A tyrosine on one of the target's helices is the landmark of this site, with side chains from two binder helices gathered around its ring. The target is a zeta toxin family protein from Actinomycetes, possibly a single domain of it, and the binder is an 87-residue minibinder. All structures here are predicted, and every binding outcome is computed from them rather than measured.

Target sequence: MPLLHLLAGPNGAGKSSYVRDVLAPATDLPFINAGEIAAAQWPEAQVEHAYEAARIAEAQRRERMAAGDSFISETVFSHPSKIRLVSDASDAGYLVHLHVIMVPVDLSVQRVLERVRRGGHDVPEKKIRERFERPWKNIASAIPLADVTEVFDNGSARSPFRLCATYQHGAPVGTPSYPAWTPGEMGA

Starting binder: MTEEDEKIVDEIEERFEKALKELFEKLENKPDEITKEEIADWRAKETKRIVKELLKKYPNFKPFIEMFLKEDAEYAAFGIDEFFLNQ

Backbone model:
Amino acid sequence: MPLLHLLAGPNGAGKSSYVRDVLAPATDLPFINAGEIAAAQWPEAQVEHAYEAARIAEAQRRERMAAGDSFISETVFSHPSKIRLVSDASDAGYLVHLHVIMVPVDLSVQRVLERVRRGGHDVPEKKIRERFERPWKNIASAIPLADVTEVFDNGSARSPFRLCATYQHGAPVGTPSYPAWTPGEMGA
Amino acid sequence: MTEEDEKIVDEIEERFEKALKELFEKLENKPDEITKEEIADWRAKETKRIVKELLKKYPNFKPFIEMFLKEDAEYAAFGIDEFFLNQ
Repeated sequence: MPLLHLLAGPNGAGKSSYVRDVLAPATDLPFINAGEIAAAQWPEAQVEHAYEAARIAEAQRRERMAAGDSFISETVFSHPSKIRLVSDASDAGYLVHLHVIMVPVDLSVQRVLERVRRGGHDVPEKKIRERFERPWKNIASAIPLADVTEVFDNGSARSPFRLCATYQHGAPVGTPSYPAWTPGEMGA
Repeated sequence: MTEEDEKIVDEIEERFEKALKELFEKLENKPDEITKEEIADWRAKETKRIVKELLKKYPNFKPFIEMFLKEDAEYAAFGIDEFFLNQ
């Protein structure tokens, strides 16, 4: 039975670090990631080739699914169409293991604001916040569709990737230990 | 935040939203002979042009542009692939 390890969470949550330091060493599986493809193929022009990198990642994922090969992938879940990635993999016979990486929304918002403000500009905080909040209802909707879900609190450098919840087919296993700042959509 | 900064953010959002709408309209109305590769090549050129123009015009908004671009690129690539798989 092929395995799909799917990383979910906003940009900057630590998905790539989790894969590099924990998941890839433990599984010896390839990480299909558009950002790494862009860095490898267009090291001086990564941003403008973002669509091309995403297309290559999509093709690699399709090749592995057609072959029944296990792999690791990631998504922000910013668009509800990504929920179909989970159901498509399940329909193809994959066991889907969803890894959710949480950081406080306020932290993500402040990081973007600070970078733009260094250039003497400002961005409406509301618009930034909406984009970091948007993924959480889609992530929550994906949990019942995945075979296993593990939710990690990555809000503290002292306790990185703290396992705070486990689900099997959407049913909690054990007692969740969600931090107080957990998005409401996650059912804390 | 200034009125100018709001217009810049709105322009960035509108450019990506317009490009995405145009993609799905193109898919919906595609002639029988146009291929997945032709639509993907067109999208790659459009994305590259939009990104280059926005970064040249608003270099200090790069983190904001990158945020939209990553989401747009993922959705566009997935959407094109899904369309042709369901043919």

## Variant 1: E13G, F68D, F78S

Together, E13G, F68D and F78S are predicted to leave binding about unchanged, so the starting design stays. Binder Glu13 and Glu71 lose salt bridges to target Lys127 and Arg131, respectively, and Ser78 only grazes the surface its phenylalanine rested on. A new salt bridge from binder Asp68 to target Arg131 may compensate.

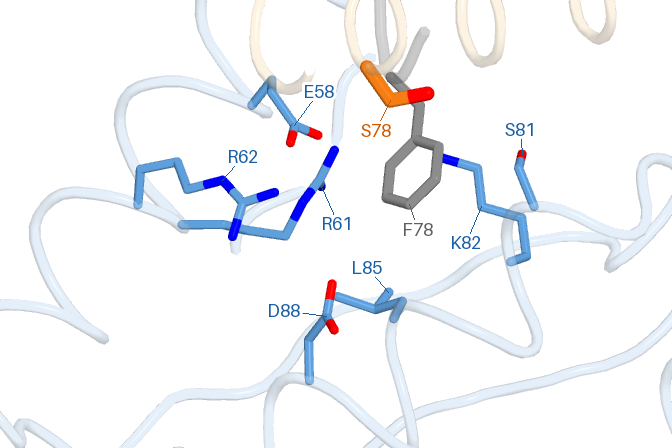
F78S, with the old side chain gray, the new one orange, and target residues including Glu58, Ser81 and Lys82 blue. Only one of the repeated predictions is pictured each time, with dashes for its possible hydrogen bonds; the discussion ignores those that don't recur across predictions.

## Variant 2: L55Q, E71I, E82D

L55Q, E71I and E82D are predicted to weaken binding greatly and are discarded. No reliable complex emerges, leaving the cause uncertain. Binder Glu71 had paired with target Arg131, which an uncharged isoleucine cannot do.

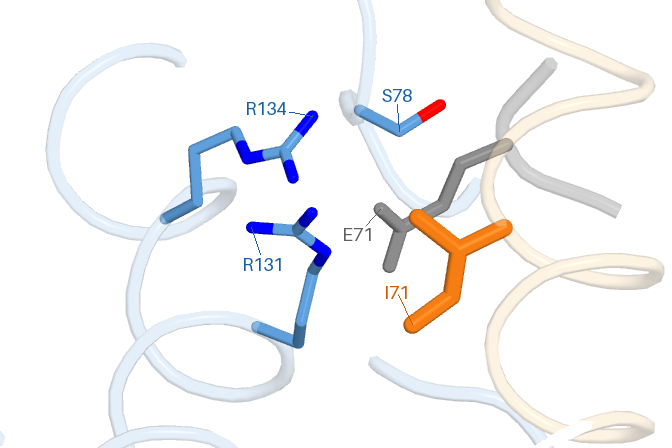
E71I beside target Ser78, Arg131 and Arg134.

## Variant 3: P63E, M67E

Predicted binding weakens with P63E and M67E, and neither is kept. Binder Glu63 still touches target Arg115 but leaves Val116. Glu67 trades methionine's packing against target Arg131 and Phe132 for a hydrogen bond to Asn11. Two carboxylates may suit this partly nonpolar patch poorly.

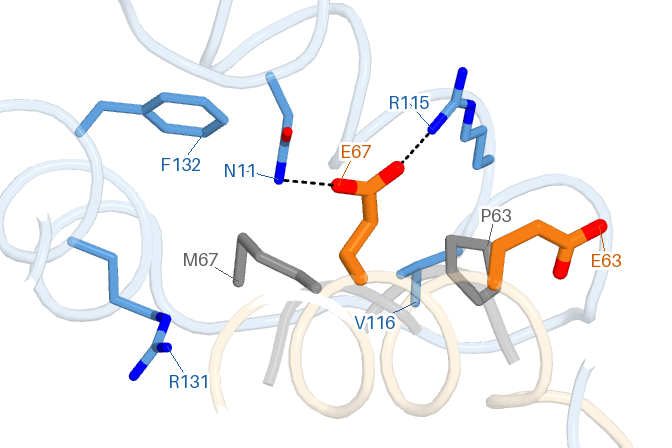
M67E and P63E near target Asn11, Arg115, Val116, Arg131 and Phe132.

## Variant 4: E6G, V9I, D81P

The combination of E6G, V9I and D81P is predicted to weaken binding sharply and is dropped. It yields no trustworthy binding geometry. Proline cannot keep binder Asp81's salt bridge to target Arg62, and both proline and glycine can destabilize helices, so the binder's fold may suffer too.

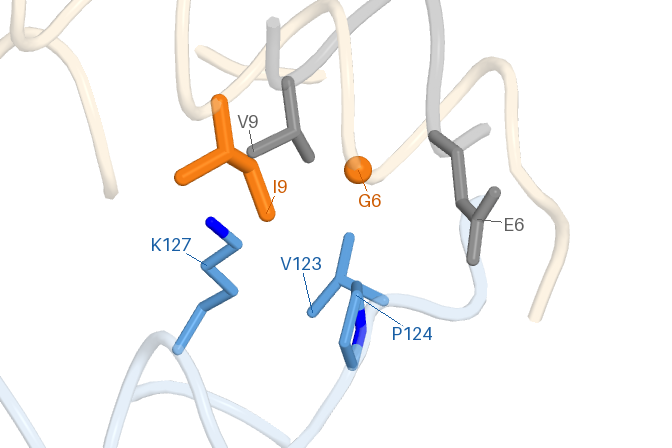
V9I and E6G near target Val123, Pro124 and Lys127.

## Variant 5: E71K, E82D

With E71K and E82D, predicted binding is again much weaker, and the starting design remains. Binder Asp82 preserves the salt bridge to target Arg84, whereas Lys71 loses the one to Arg131. A positive charge near target arginines is the likelier problem, although neither replacement is tested alone.

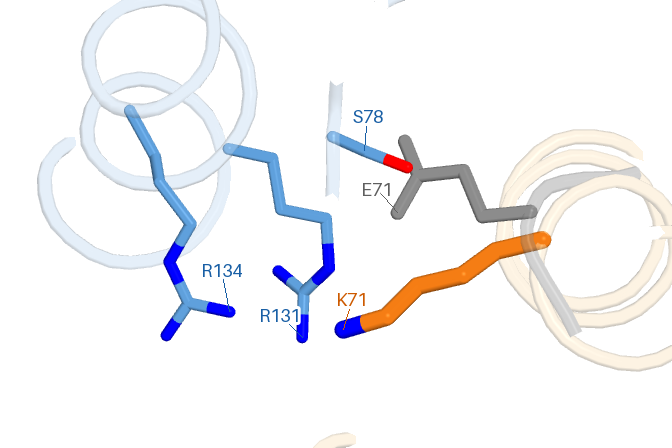
E71K beside target Ser78, Arg131 and Arg134.

## Variant 6: P63Y, F64S, F68T

P63Y, F64S and F68T are predicted to strengthen binding, making this the best design so far. Binder Tyr63 extends proline's contacts with target Arg115 and Val116 to Val112 and Val123. Ser64 gives up packing on target Val123 and Ile128 to hydrogen-bond with Asp122, while Thr68 hydrogen-bonds to target Arg131 where phenylalanine only leaned on it. Small hydroxyl side chains may suit these charged neighbors better than rings.

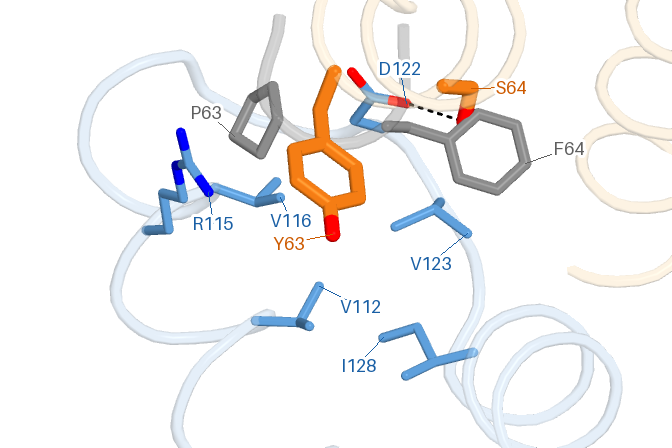
P63Y and F64S among target Val112, Arg115, Val116, Asp122, Val123 and Ile128.

## Variant 7: V51A, Y75R

V51A and Y75R bring a large predicted weakening and are set aside. Binder Ala51 loses valine's light touch on target Val47. Arg75 still engages target His79 but lacks tyrosine's contacts with Lys82 and the Ser78 backbone. Farther away, binder Ser64 loses a backbone hydrogen bond to target Asp122. These changes do not single out a cause.

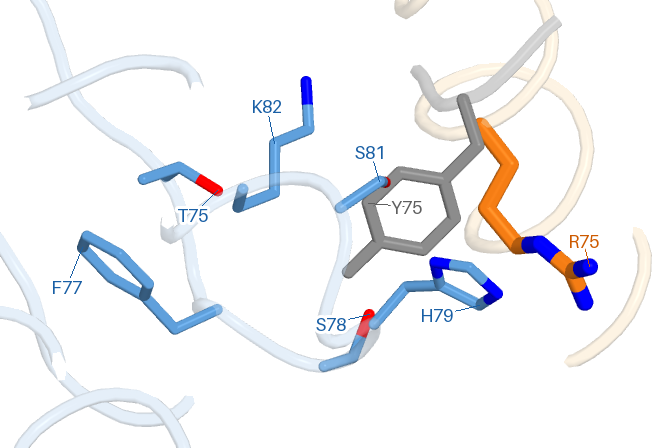
Y75R beside target Ser78, His79 and Lys82.

## Variant 8: Y63P, T68F

Reverting through Y63P and T68F makes little difference to predicted binding, so Tyr63 and Thr68 stay. Binder Pro63 merely brushes the target, and Phe68 packs against target Lys127 and Arg131 in place of a hydrogen bond. Only F64S now separates this variant from the start, suggesting that it supplies much of the earlier gain.

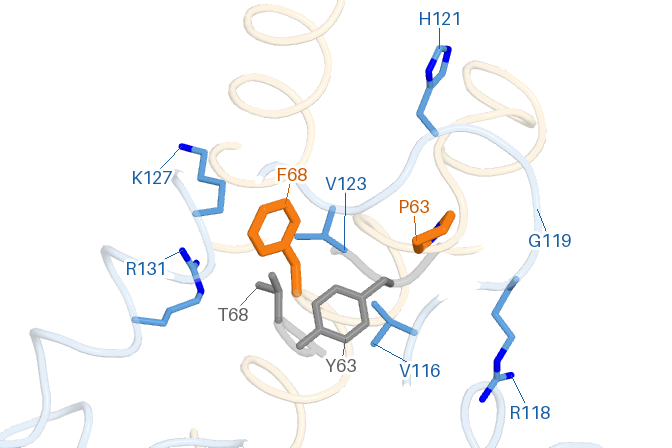
Y63P and T68F near target Val116, Val123, Lys127 and Arg131.

## Variant 9: K62R, M67Q

K62R and M67Q are predicted to be roughly neutral and are not adopted. Binder residue 62 bonds to target Asp122 through its backbone, which either side chain allows. Gln67 turns methionine's packing on target Asn11 into a hydrogen bond, apparently an even exchange.

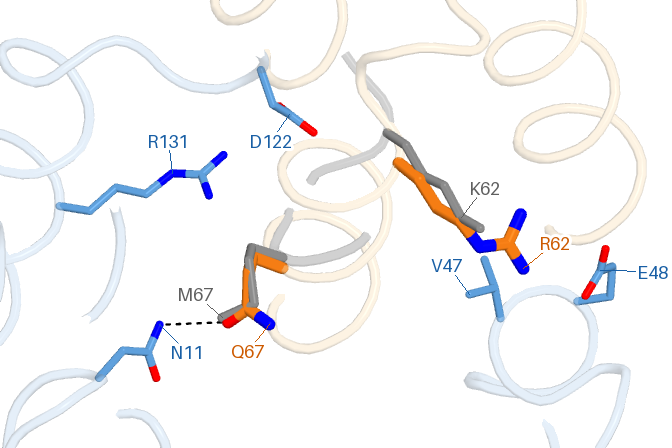
M67Q and K62R near target Asn11, Val47, Asp122 and Arg131.

## Variant 10: T47V, K62R, A73S

Binding is predicted to weaken with T47V, K62R and A73S, which are all dropped. Binder Val47 rests on target Tyr51 as threonine did, and Arg62 keeps its backbone bond. Ser73 hydrogen-bonds to the target Tyr51 backbone but leaves Ala50, while binder Tyr75 loses its bonds to the target backbone. The added hydroxyl may disturb a close fit, though the replacements are not separated.

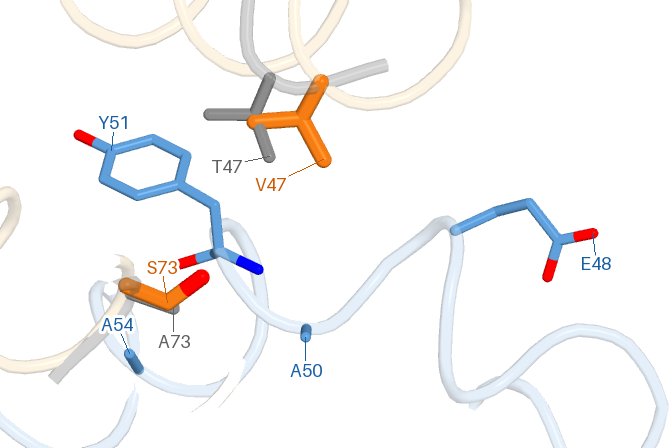
A73S and T47V around target Ala50, Tyr51 and Ala54.

## Variant 11: F61K, F78Y, E82Y

F61K, F78Y and E82Y are predicted to weaken binding severely and go no further. The complex cannot be modelled with confidence. Binder Phe78 had nestled among target Glu58, Lys82, Arg84 and Leu85, where a hydroxyl might not fit, and Tyr82 cannot reproduce glutamate's salt bridge to target Arg62.

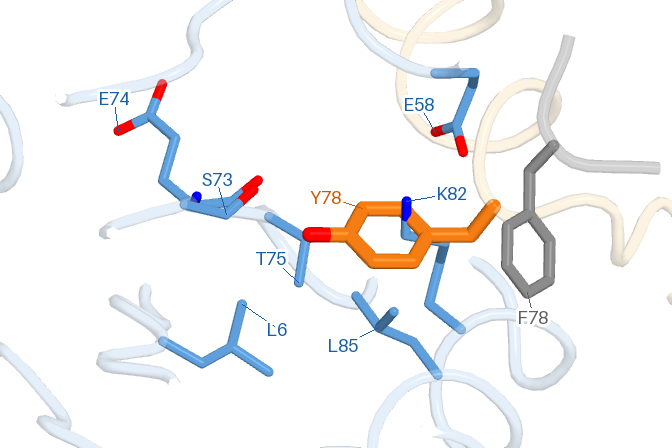
F78Y laid onto the earlier design's pose, near target Glu58, Lys82 and Leu85.

## Variant 12: E13W, E66I, K70T

For E13W, E66I and K70T, predicted binding is far weaker, and the best design so far stands. No dependable arrangement is found. In the parent, binder Glu13 pairs with target Arg131 and Arg134. Since its earlier change to glycine was tolerated in combination, tryptophan's bulk or the other replacements may matter more than the lost charge.

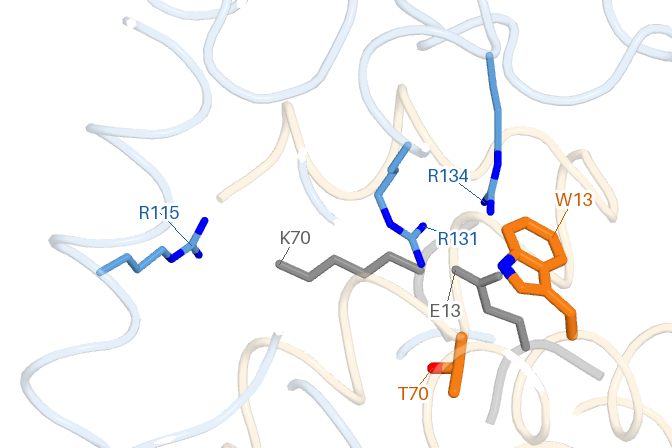
E13W and K70T laid onto the earlier design's pose, near target Arg115, Arg131 and Arg134.

## Variant 13: R43F, Y75R

R43F and Y75R are predicted to strengthen binding, and both enter the best design so far. Binder Phe43 packs on target Tyr51 as arginine did, and ring against ring may be the better match. Arg75 again hydrogen-bonds to target His79. Its presence here suggests that Variant 7's loss involved V51A, alone or in combination.

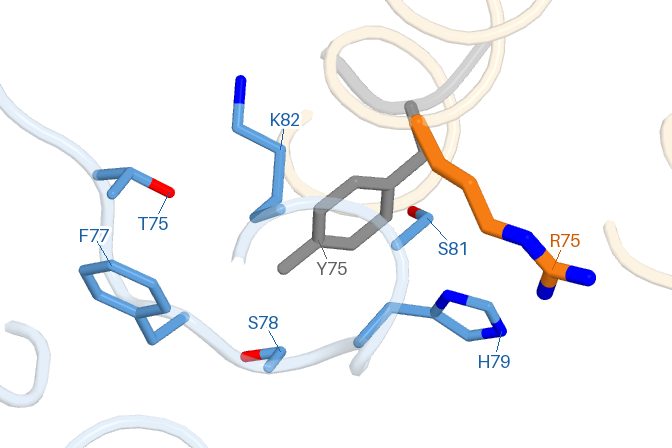
Y75R next to target Ser78, His79 and Lys82.

## Variant 14: I34V, A40D, K48R

I34V, A40D and K48R leave predicted binding essentially level and are not retained. Binder residue 34 has no lasting target contact either way. Asp40 exchanges alanine's packing on target Tyr51 for a hydrogen bond, and Arg48 preserves lysine's salt bridge to target Glu52.

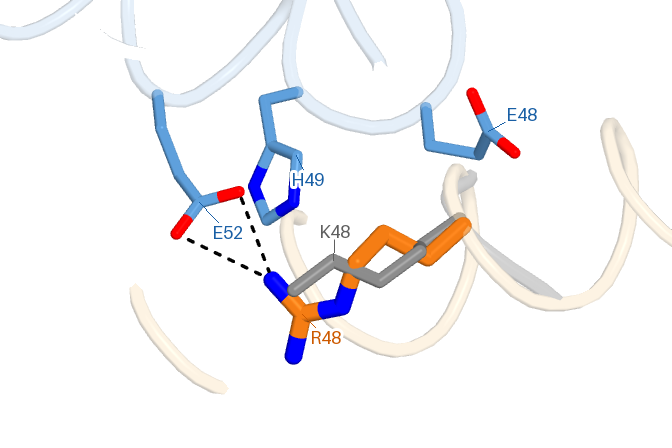
K48R facing target Glu48, His49 and Glu52.

## Variant 15: A40L, I80L, L85M

A40L, I80L and L85M are predicted to weaken binding substantially and are rejected. Binder Leu80 and Met85 keep much the same contacts as their predecessors. Leu40, however, no longer touches target Tyr51, and binder Asp41 and Ala44 lose their contacts with target Arg55 and Glu52. The bulkier leucine may push this helix out of place.

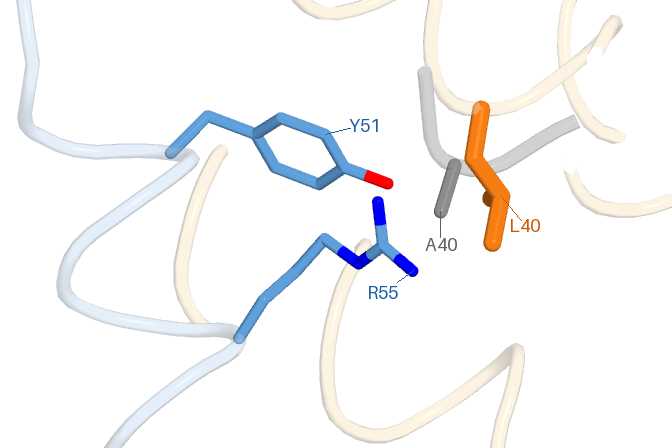
A40L beside target Tyr51 and Arg55.

## What the target asks of a binder

Variant 13 is the best overall, carrying R43F, P63Y, F64S, F68T and Y75R, and is predicted to bind far more strongly than the start.

Final binder: MTEEDEKIVDEIEERFEKALKELFEKLENKPDEITKEEIADWFAKETKRIVKELLKKYPNFKYSIEMTLKEDAERAAFGIDEFFLNQ

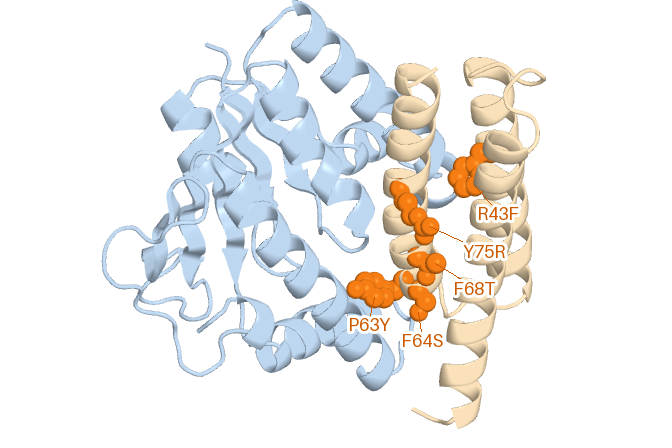
The final complex, with the target pale blue, the binder pale orange and side chains that differ from the start shown as orange spheres.

The predictions favor a close, largely nonpolar fit around target Tyr51, with phenylalanine at binder position 43 and alanines at 40, 44, 73 and 76. They also favor keeping binder Val51 against target Val47, and Phe78 against target Leu85. Serine at binder position 64 has the clearest individual support, although it makes no steady target contact in the final model. Positions 63 and 68 appear more permissive.

Around this core, the favored design offers acids to the target's basic residues: binder Glu13 and Glu71 to Arg131 and Arg134, Glu74 to Lys82, Asp81 to Arg62, and Glu82 to Arg84. Binder Lys48 supplies the opposite charge for target Glu52.

Though drawn from combined replacements, the predictions argue against replacing binder Glu71, placing acids at both 63 and 67, putting leucine at 40, shrinking Val51, or introducing proline at 81.